# Minibinder swaps against a STAS domain-containing protein

The target is a STAS domain-containing protein from Chloroflexota.

Target sequence: MNGDNFMEITVTQAQGLVPISVVTPHGALDASSYKNLIQKGQELHSAGTRYLLLDLSETTFMSSAGVVALHTIALMLRGEELPDSESGWEAYKKIDRDRDTGKQKYLKLLNPTPNVDKILTMTGFKNILEVHNDLEEAVASFDL

Starting binder: MSLREEILERLEKIKKFAKENGLDEQFVKIVENLIEIVKASPERELPAAKQLVMFVEEYIKSQA

Predicted complex (target, then binder):
Amino acid sequence: MNGDNFMEITVTQAQGLVPISVVTPHGALDASSYKNLIQKGQELHSAGTRYLLLDLSETTFMSSAGVVALHTIALMLRGEELPDSESGWEAYKKIDRDRDTGKQKYLKLLNPTPNVDKILTMTGFKNILEVHNDLEEAVASFDL
Amino acid sequence: MSLREEILERLEKIKKFAKENGLDEQFVKIVENLIEIVKASPERELPAAKQLVMFVEEYIKSQA
Repeated sequence: MNGDNFMEITVTQAQGLVPISVVTPHGALDASSYKNLIQKGQELHSAGTRYLLLDLSETTFMSSAGVVALHTIALMLRGEELPDSESGWEAYKKIDRDRDTGKQKYLKLLNPTPNVDKILTMTGFKNILEVHNDLEEAVASFDL
Repeated sequence: MSLREEILERLEKIKKFAKENGLDEQFVKIVENLIEIVKASPERELPAAKQLVMFVEEYIKSQA
């Protein structure tokens, strides 16, 4: 039984300084679909993805549920950054990087539509996640 | 109390805490935007909106 809407999600691979999973959800990212995106991120992370570029060019609408999905995936990918007892050292590096922006290193966004861009702005997620408007620039930005 | 009223009450508490403790004005604006988003949200979106409020509450707790 399918209680939620099926959301088509395209995954491709890109190679920048590091390998990147490029994930493109198609359609509305809302209460009926956001769990599908979370599950895809979890599957990729479990399979070894560390760097994820979320291509929002085919995302026609994003609700607060969509924002929850972004937050959840960002936390999931960041968990690999702090294994074992290194949290103190990585916290120290994070303080240095907070002088830069405090933005997430492992999840970045690409080509949000105007409606999606508005929700990202209103929720403050542009302060947390880098937003790019060019695939090649986005890919090159990881692990700088 | 409805789910919407619960969520809005929690967001108003976050806003009050942020203002009283001198937290960043950009954060306060974001909380105000979340209030407006919740007010306009259909009922189906409210469980996810509550989850987002819980994330914000955990953030505030970590700042204390």

Every structure here is computed rather than measured, as is every verdict on whether a swap helps, hurts or leaves binding alone.

## The binder's second and third helices

Round 1 swaps binder Leu52Lys, which is predicted to weaken binding greatly. Leu52, on the third helix, rests against target Val67, and with lysine the model finds no reliable binding pose. The likely cost is a charge placed against a nonpolar side chain. The starting design remains the running best.

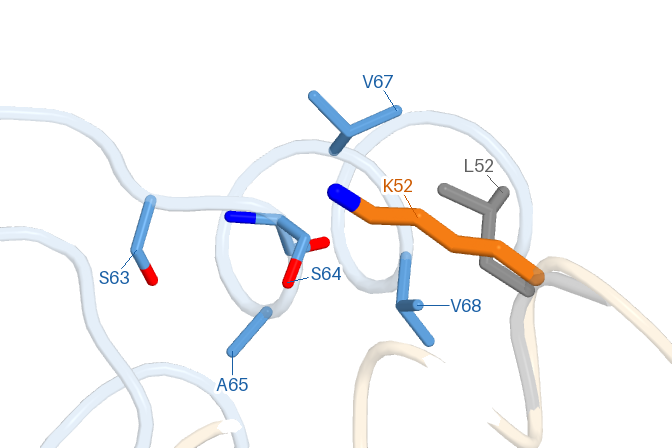
Leu52Lys overlaid on the earlier pose, with the old side chain gray, the new one orange and target residues, including Val67 and Val68, blue. These views use one predicted model apiece and draw its polar contacts as dashes; the text goes by what most predictions agree on, which may be fewer bonds.

Round 2 combines Ile37Trp, Ala48Trp, Leu52Trp and Phe55Ser, and ranks far worse. The original residues meet target Ile119 and Met122 (from position 37), Ala65 (48), Val67 (52), and Val68 and His71 (55). No convincing complex forms. Three indoles may crowd the interface while serine gives up an aromatic contact, but the effects cannot be separated.

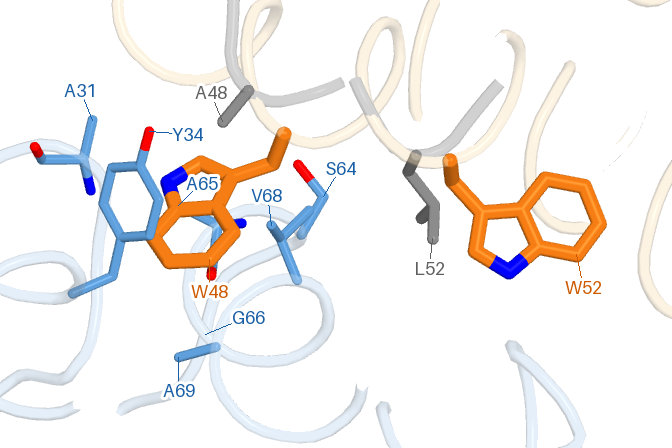
Leu52Trp and Ala48Trp on the earlier pose, near target Ser64, Ala65 and Val68.

With Ile30Leu and Leu34Ala in round 3, the design is much less likely to bind, by the model. On the second helix, Ile30 lies against target Thr123 and Gly124, while Leu34 only grazes that threonine. The variant has no dependable pose, perhaps because altered branching and a shortened neighbor loosen the fit.

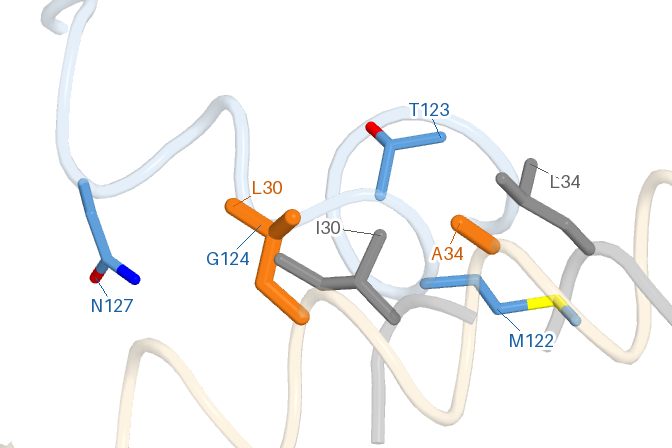
Ile30Leu and Leu34Ala beside target Thr123 and Gly124.

Round 4, Ile30Val with Asn33Tyr, is computed to be strongly unfavorable. Binder Asn33 touches target Met122 and hydrogen-bonds to its backbone. A long phenol probably cannot reproduce that short amide's geometry, and valine offers less surface to target Thr123, though there is no trustworthy pose to check either idea.

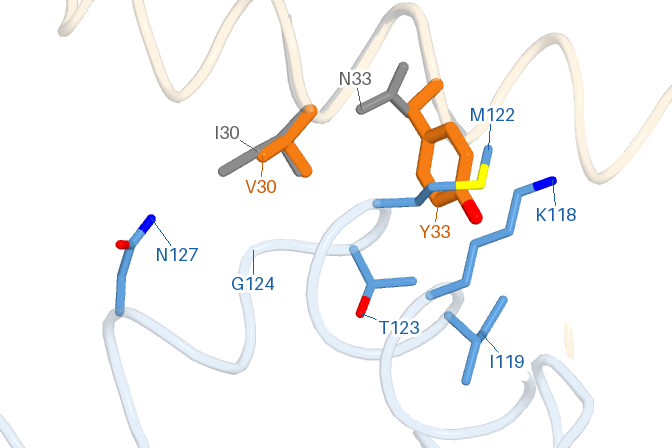
Ile30Val and Asn33Tyr on the earlier pose, by target Met122, Thr123 and Gly124.

Round 5 brings Gln51Ile and Phe55Trp, and is predicted to strengthen binding greatly. Both third-helix positions keep their partners: target Val68 for 51, and Val68 and His71 for 55. Binder Leu52 also gains contact with target Ser64. Nonpolar isoleucine plausibly suits a valine better than glutamine does, and the larger ring may cover more surface, but neither swap is tested alone. This becomes the running best.

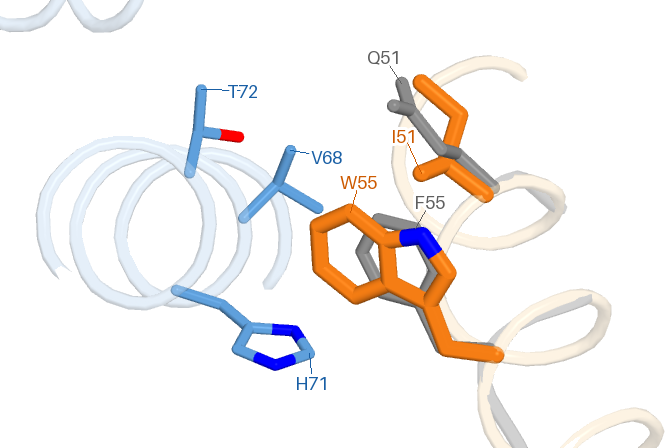
Gln51Ile and Phe55Trp near target Val68, His71 and Thr72, with the old binder overlaid on the new pose.

Ile30Trp and Asn33Asp make up round 6, which ranks far below that design. The model cannot place the variant with confidence. Tryptophan may be too bulky against target Thr123 and Gly124. Aspartate keeps asparagine's size but adds charge and cannot donate a hydrogen bond, which may matter at the backbone of target Met122.

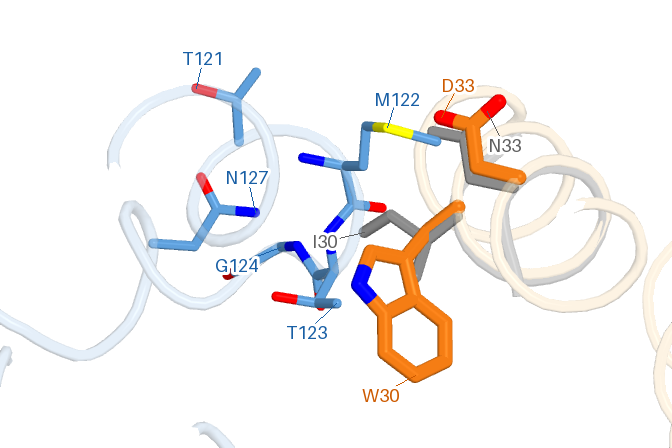
Ile30Trp and Asn33Asp on the earlier pose, beside target Met122, Thr123 and Gly124.

## Along the third helix and across to the first

Round 7 tries Glu45Met, Ile51Leu, Lys61Asp and Ser62Thr, and predicted binding weakens sharply. Binder Glu45 sits near the like charge of target Asp30, but hydrogen-bonds to target Ser63 and the Ala31 backbone. Binder Ser62 bonds to target Asp96, while Lys61 has no lasting partner. No reliable pose remains. Losing the glutamate's bonds may outweigh any relief from repulsion, although the other swaps could contribute.

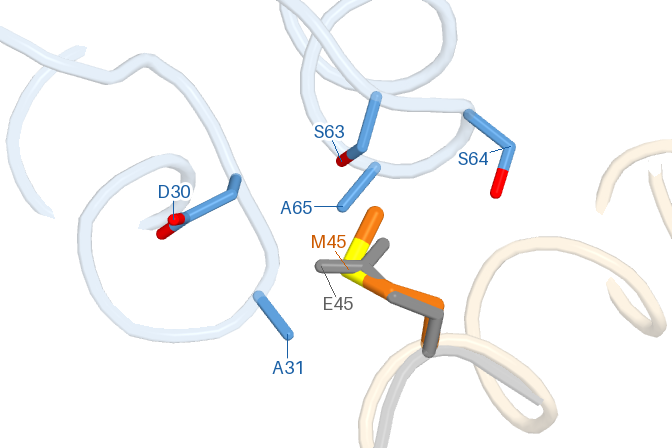
Glu45Met on the earlier pose, near target Asp30, Ala31 and Ser63.

In round 8, Leu52Arg, Glu58Asp, Tyr59Met and Ser62Asp are computed to be highly unfavorable. Leu52 had nestled against target Ser64, Val67 and Val68, whereas positions 58 and 59 made only glancing contacts. The variant finds no settled pose. Arginine probably repeats lysine's problem, and aspartate at 62 could repel target Asp96, the serine's former partner.

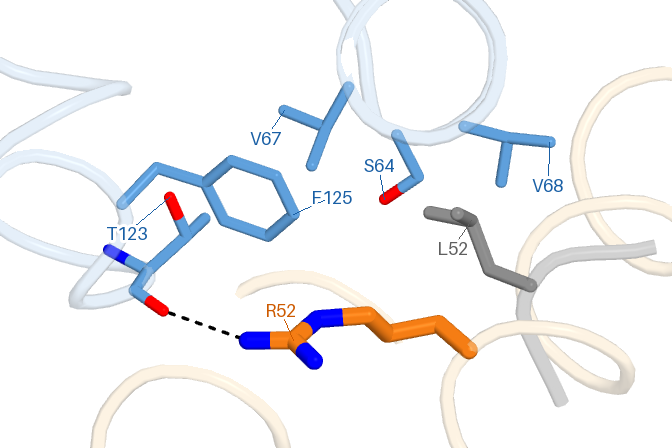
Leu52Arg among target Ser64, Val67, Val68 and Phe125.

Round 9 is the single swap Arg10His, which makes the design more likely to bind, by the model. Arg10, on the first helix, had no steady contact, but histidine lies against target Trp89. The pose shifts, so binder Glu6 and Ile7 also reach that tryptophan, Glu6 with a hydrogen bond. In exchange, binder Ile37 leaves target Ile119 and binder Leu52 leaves target Val68. A compact ring seems to suit the indole better than a long, flexible cation. His10 joins the running best.

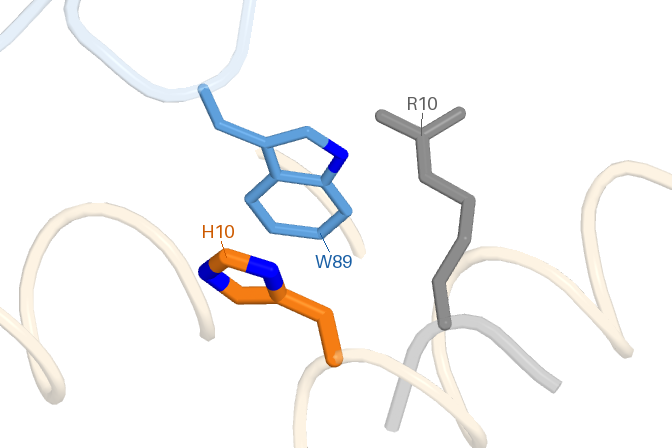
Arg10His next to target Trp89.

## The central interface and its rim

Round 10 makes Ile30Leu, Ala48Glu, Met54Gln and Tyr59Gln, and ranks far worse. In the running best, Met54 touches target Ser87, Trp89 and Tyr92, and binder Tyr59 hydrogen-bonds to target Asn127. No credible pose survives. Possible causes include a charge against target Ala65, a polar amide between the aromatics, and the leucine at 30 also present in round 3.

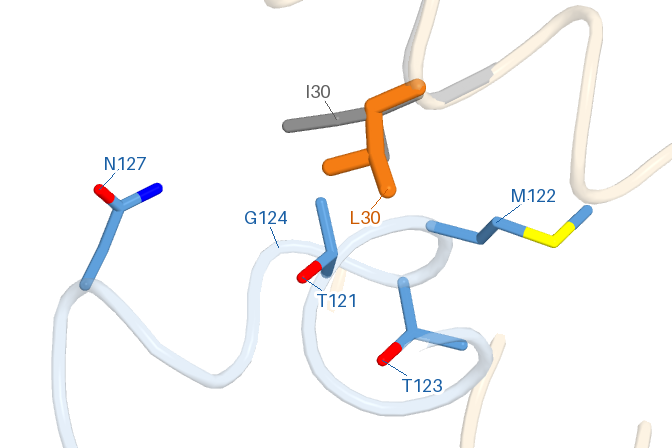
Ile30Leu on the earlier pose, by target Thr123 and Gly124.

For round 11, Asn33Val, Ile37Leu, Glu45Thr and Leu52Asn are predicted to weaken binding severely. The binder's placement becomes uncertain. Valine cannot make a side-chain hydrogen bond to target Met122, which binder Ile37 also touches, and threonine may fall short of the glutamate's partners. Asparagine would put a polar group against target Val67 and Phe125.

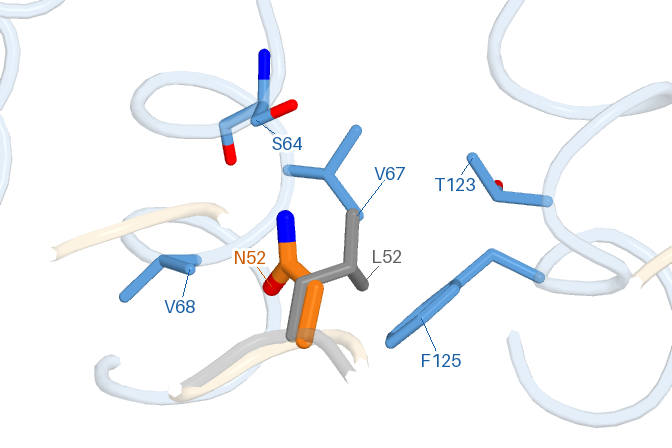
Leu52Asn on the earlier pose, near target Ser64, Val67 and Phe125.

Round 12 pairs Asn33Phe with Ala49His, and the model rates it much less likely to bind. Again there is no clear pose. Phenylalanine lacks the amide that bonds to target Met122, and histidine may not fit where Ala49 just brushes target Ser64.

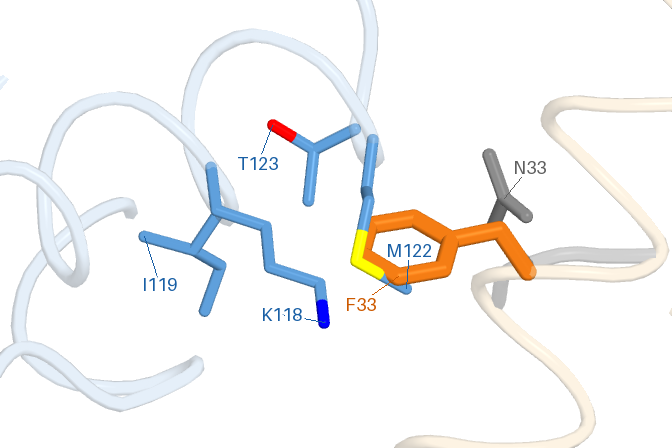
Asn33Phe on the earlier pose, beside target Ile119 and Met122.

Round 13, Ile51Trp with Tyr59Glu, is computed to be very unfavorable. Trp51 keeps target Val68 and Ser85 and adds Pro83, while binder Glu59 trades target Asn127 for a salt bridge with target Arg97. Binder Gln26 and Glu45 gain hydrogen bonds, and binder Lys50 loses one to the backbone of target Ser87. These contacts do not explain so large a drop.

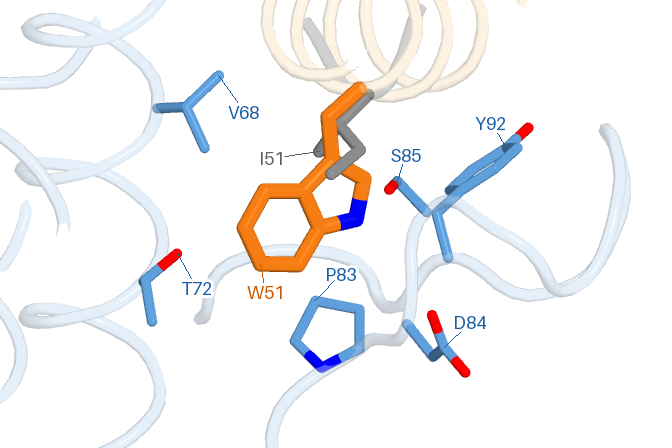
Ile51Trp near target Val68, Pro83 and Ser85.

Round 14 introduces Ser2Thr, Met54Leu, Trp55Phe and Glu58Ala, and ranks better. Trp55 had touched target His71, Tyr92, Phe125 and Ile128; phenylalanine sits among target Val68, His71, Leu75, Pro83, Ile95 and Phe125. Binder Leu54 holds target Trp89 and Tyr92 and exchanges Ser87 for Ala91. Binder Ala58 keeps target Tyr92 and meets Ile95 instead of Lys93, while position 2 still has no steady contact.

The smaller side chains may let the helix settle into this largely nonpolar surface, though no single swap can take the credit. Phenylalanine's return also cautions against crediting round 5 to tryptophan. All four swaps enter the running best.

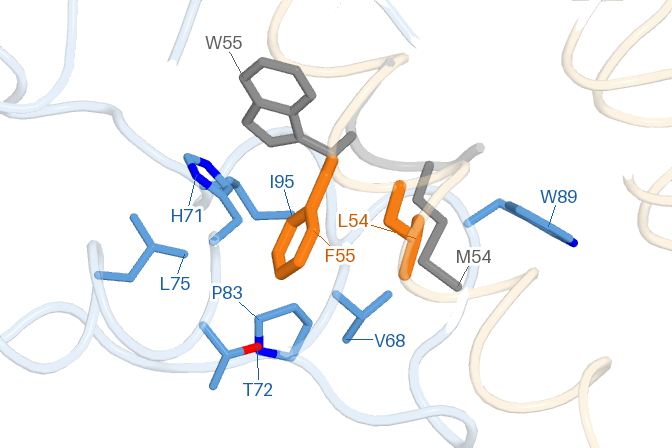
Trp55Phe and Met54Leu among target Val68, His71, Leu75, Trp89 and Ile95.

## Contacts around the target's loops

In round 15, Glu6Tyr and Glu45His are predicted to weaken binding greatly. Both glutamates had made hydrogen bonds, Glu6 to target Trp89 and Glu45 to target Ser63 and the backbones of Ala31 and Ala65. The variant cannot be placed reliably, and the rings are probably poor substitutes for carboxylates as acceptors.

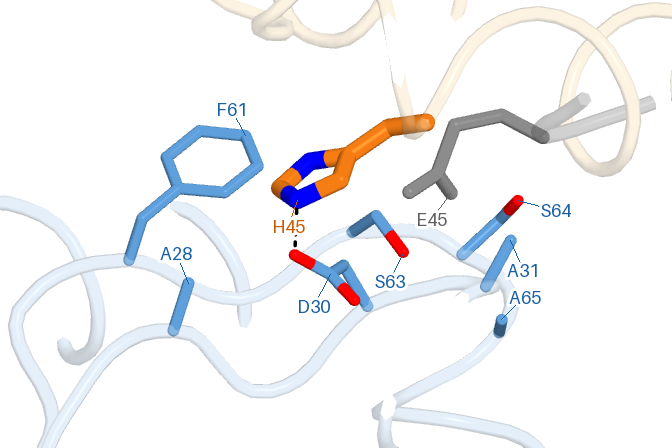
Glu45His near target Asp30, Ala31, Ser63 and Ala65.

Round 16 tests His10Arg alone and ranks far worse. Arginine makes no stable contact, the pose shifts, and binder Glu6 and Ile7 both lose target Trp89. Binder Ile37 regains target Ile119, evidently without making up the difference. This mirrors round 9 and supports the inference that His10 holds the first helix against the tryptophan.

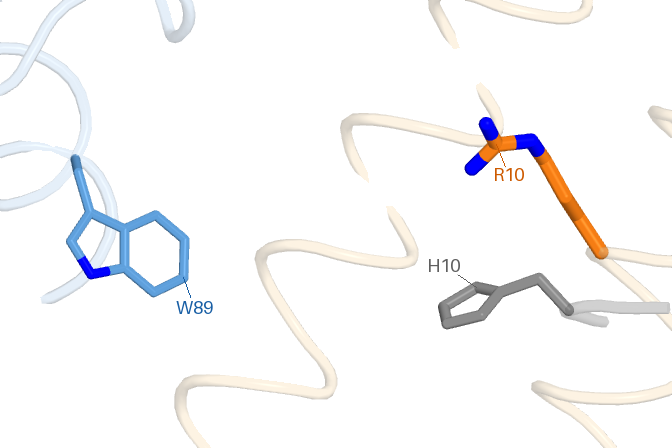
His10Arg next to target Trp89.

Gln26Gly, Ile30Glu, Lys50Val and Ile51Leu, in round 17, leave the design far less likely to bind, by the model. No firm pose emerges. Gln26 had bonded to target Asn127, binder Lys50 to the backbones of target Ser85 and Ser87, and binder Ile51 had touched target Val68, Asp84 and Ser85. Losing those bonds, adding charge at 30 or destabilizing a helix with glycine could each contribute.

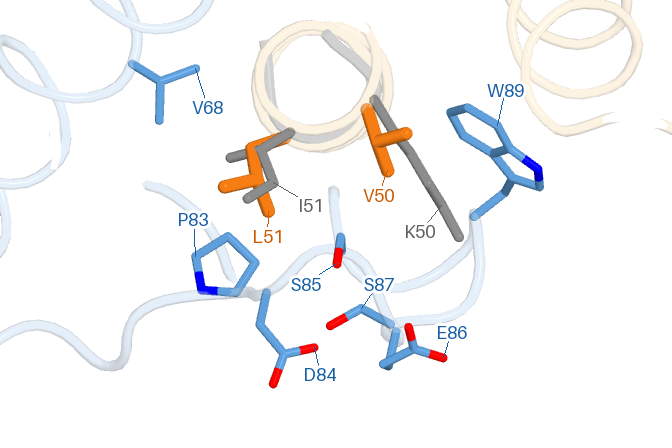
Ile51Leu and Lys50Val on the earlier pose, near target Val68, Ser85, Ser87 and Trp89.

Round 18 combines Ser41Glu, Ala48Leu, Leu52Phe and Glu57Ala, and is computed to be strongly unfavorable. Locally, contacts grow: Glu41 hydrogen-bonds to target Ser64, Leu48 adds target Tyr34 and Val68, and Phe52 trades target Ser64 for Thr123. However, position 57 loses target Tyr92, and binder Glu6 and Ile7 lose target Trp89. Extra bulk may lever the first helix away, though the swaps are not separated. The running best stands.

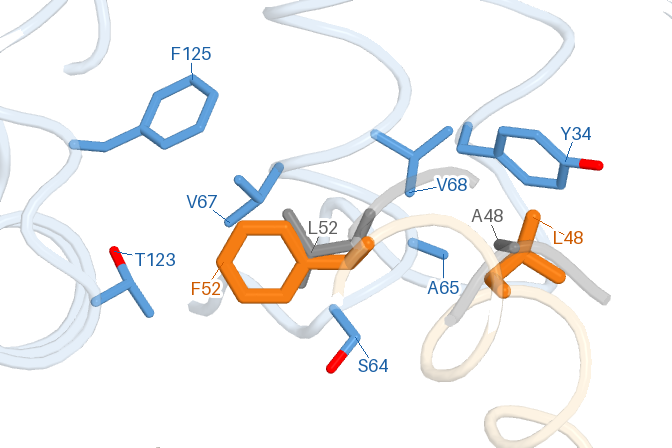
Leu52Phe and Ala48Leu among target Tyr34, Ala65, Val67 and Phe125.

## The interface as a whole

The best design overall comes from round 14 and ranks far better than the start. It carries Ser2Thr, Arg10His, Gln51Ile, Met54Leu and Glu58Ala, with position 55 back at phenylalanine.

Final binder: MTLREEILEHLEKIKKFAKENGLDEQFVKIVENLIEIVKASPERELPAAKILVLFVEAYIKSQA

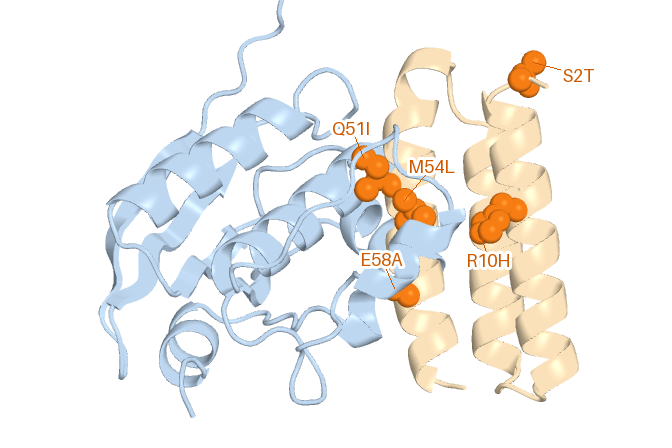
The final complex, with the target pale blue, the binder pale orange and side chains that differ from the start as orange spheres.

The predictions favor a nonpolar face of moderate bulk on the binder's third helix. Ala48, Ile51 and Leu52 cover target Ala65, Val68 and Val67, respectively. Binder Phe55 sits by target His71 and Leu75, and binder Leu54 and Ala58 flank target Tyr92. The clearest single preference is histidine over arginine at binder position 10, which brings Glu6 and Ile7 with it onto target Trp89.

Around that core, the favored design keeps binder Ile30 on target Thr123 and Gly124, along with hydrogen bonds to the target's backbone from binder Asn33, Glu45 and Lys50. These positions were only changed in combination, so their individual importance is less certain.

The predictions disfavor lysine at 52 and, on the evidence of combined swaps, other polar residues there, bulky replacements at 48, 51 and 52, and removal of the hydrogen-bonding side chains. Added local contacts are no guarantee of better predicted binding, especially when the hold on target Trp89 loosens.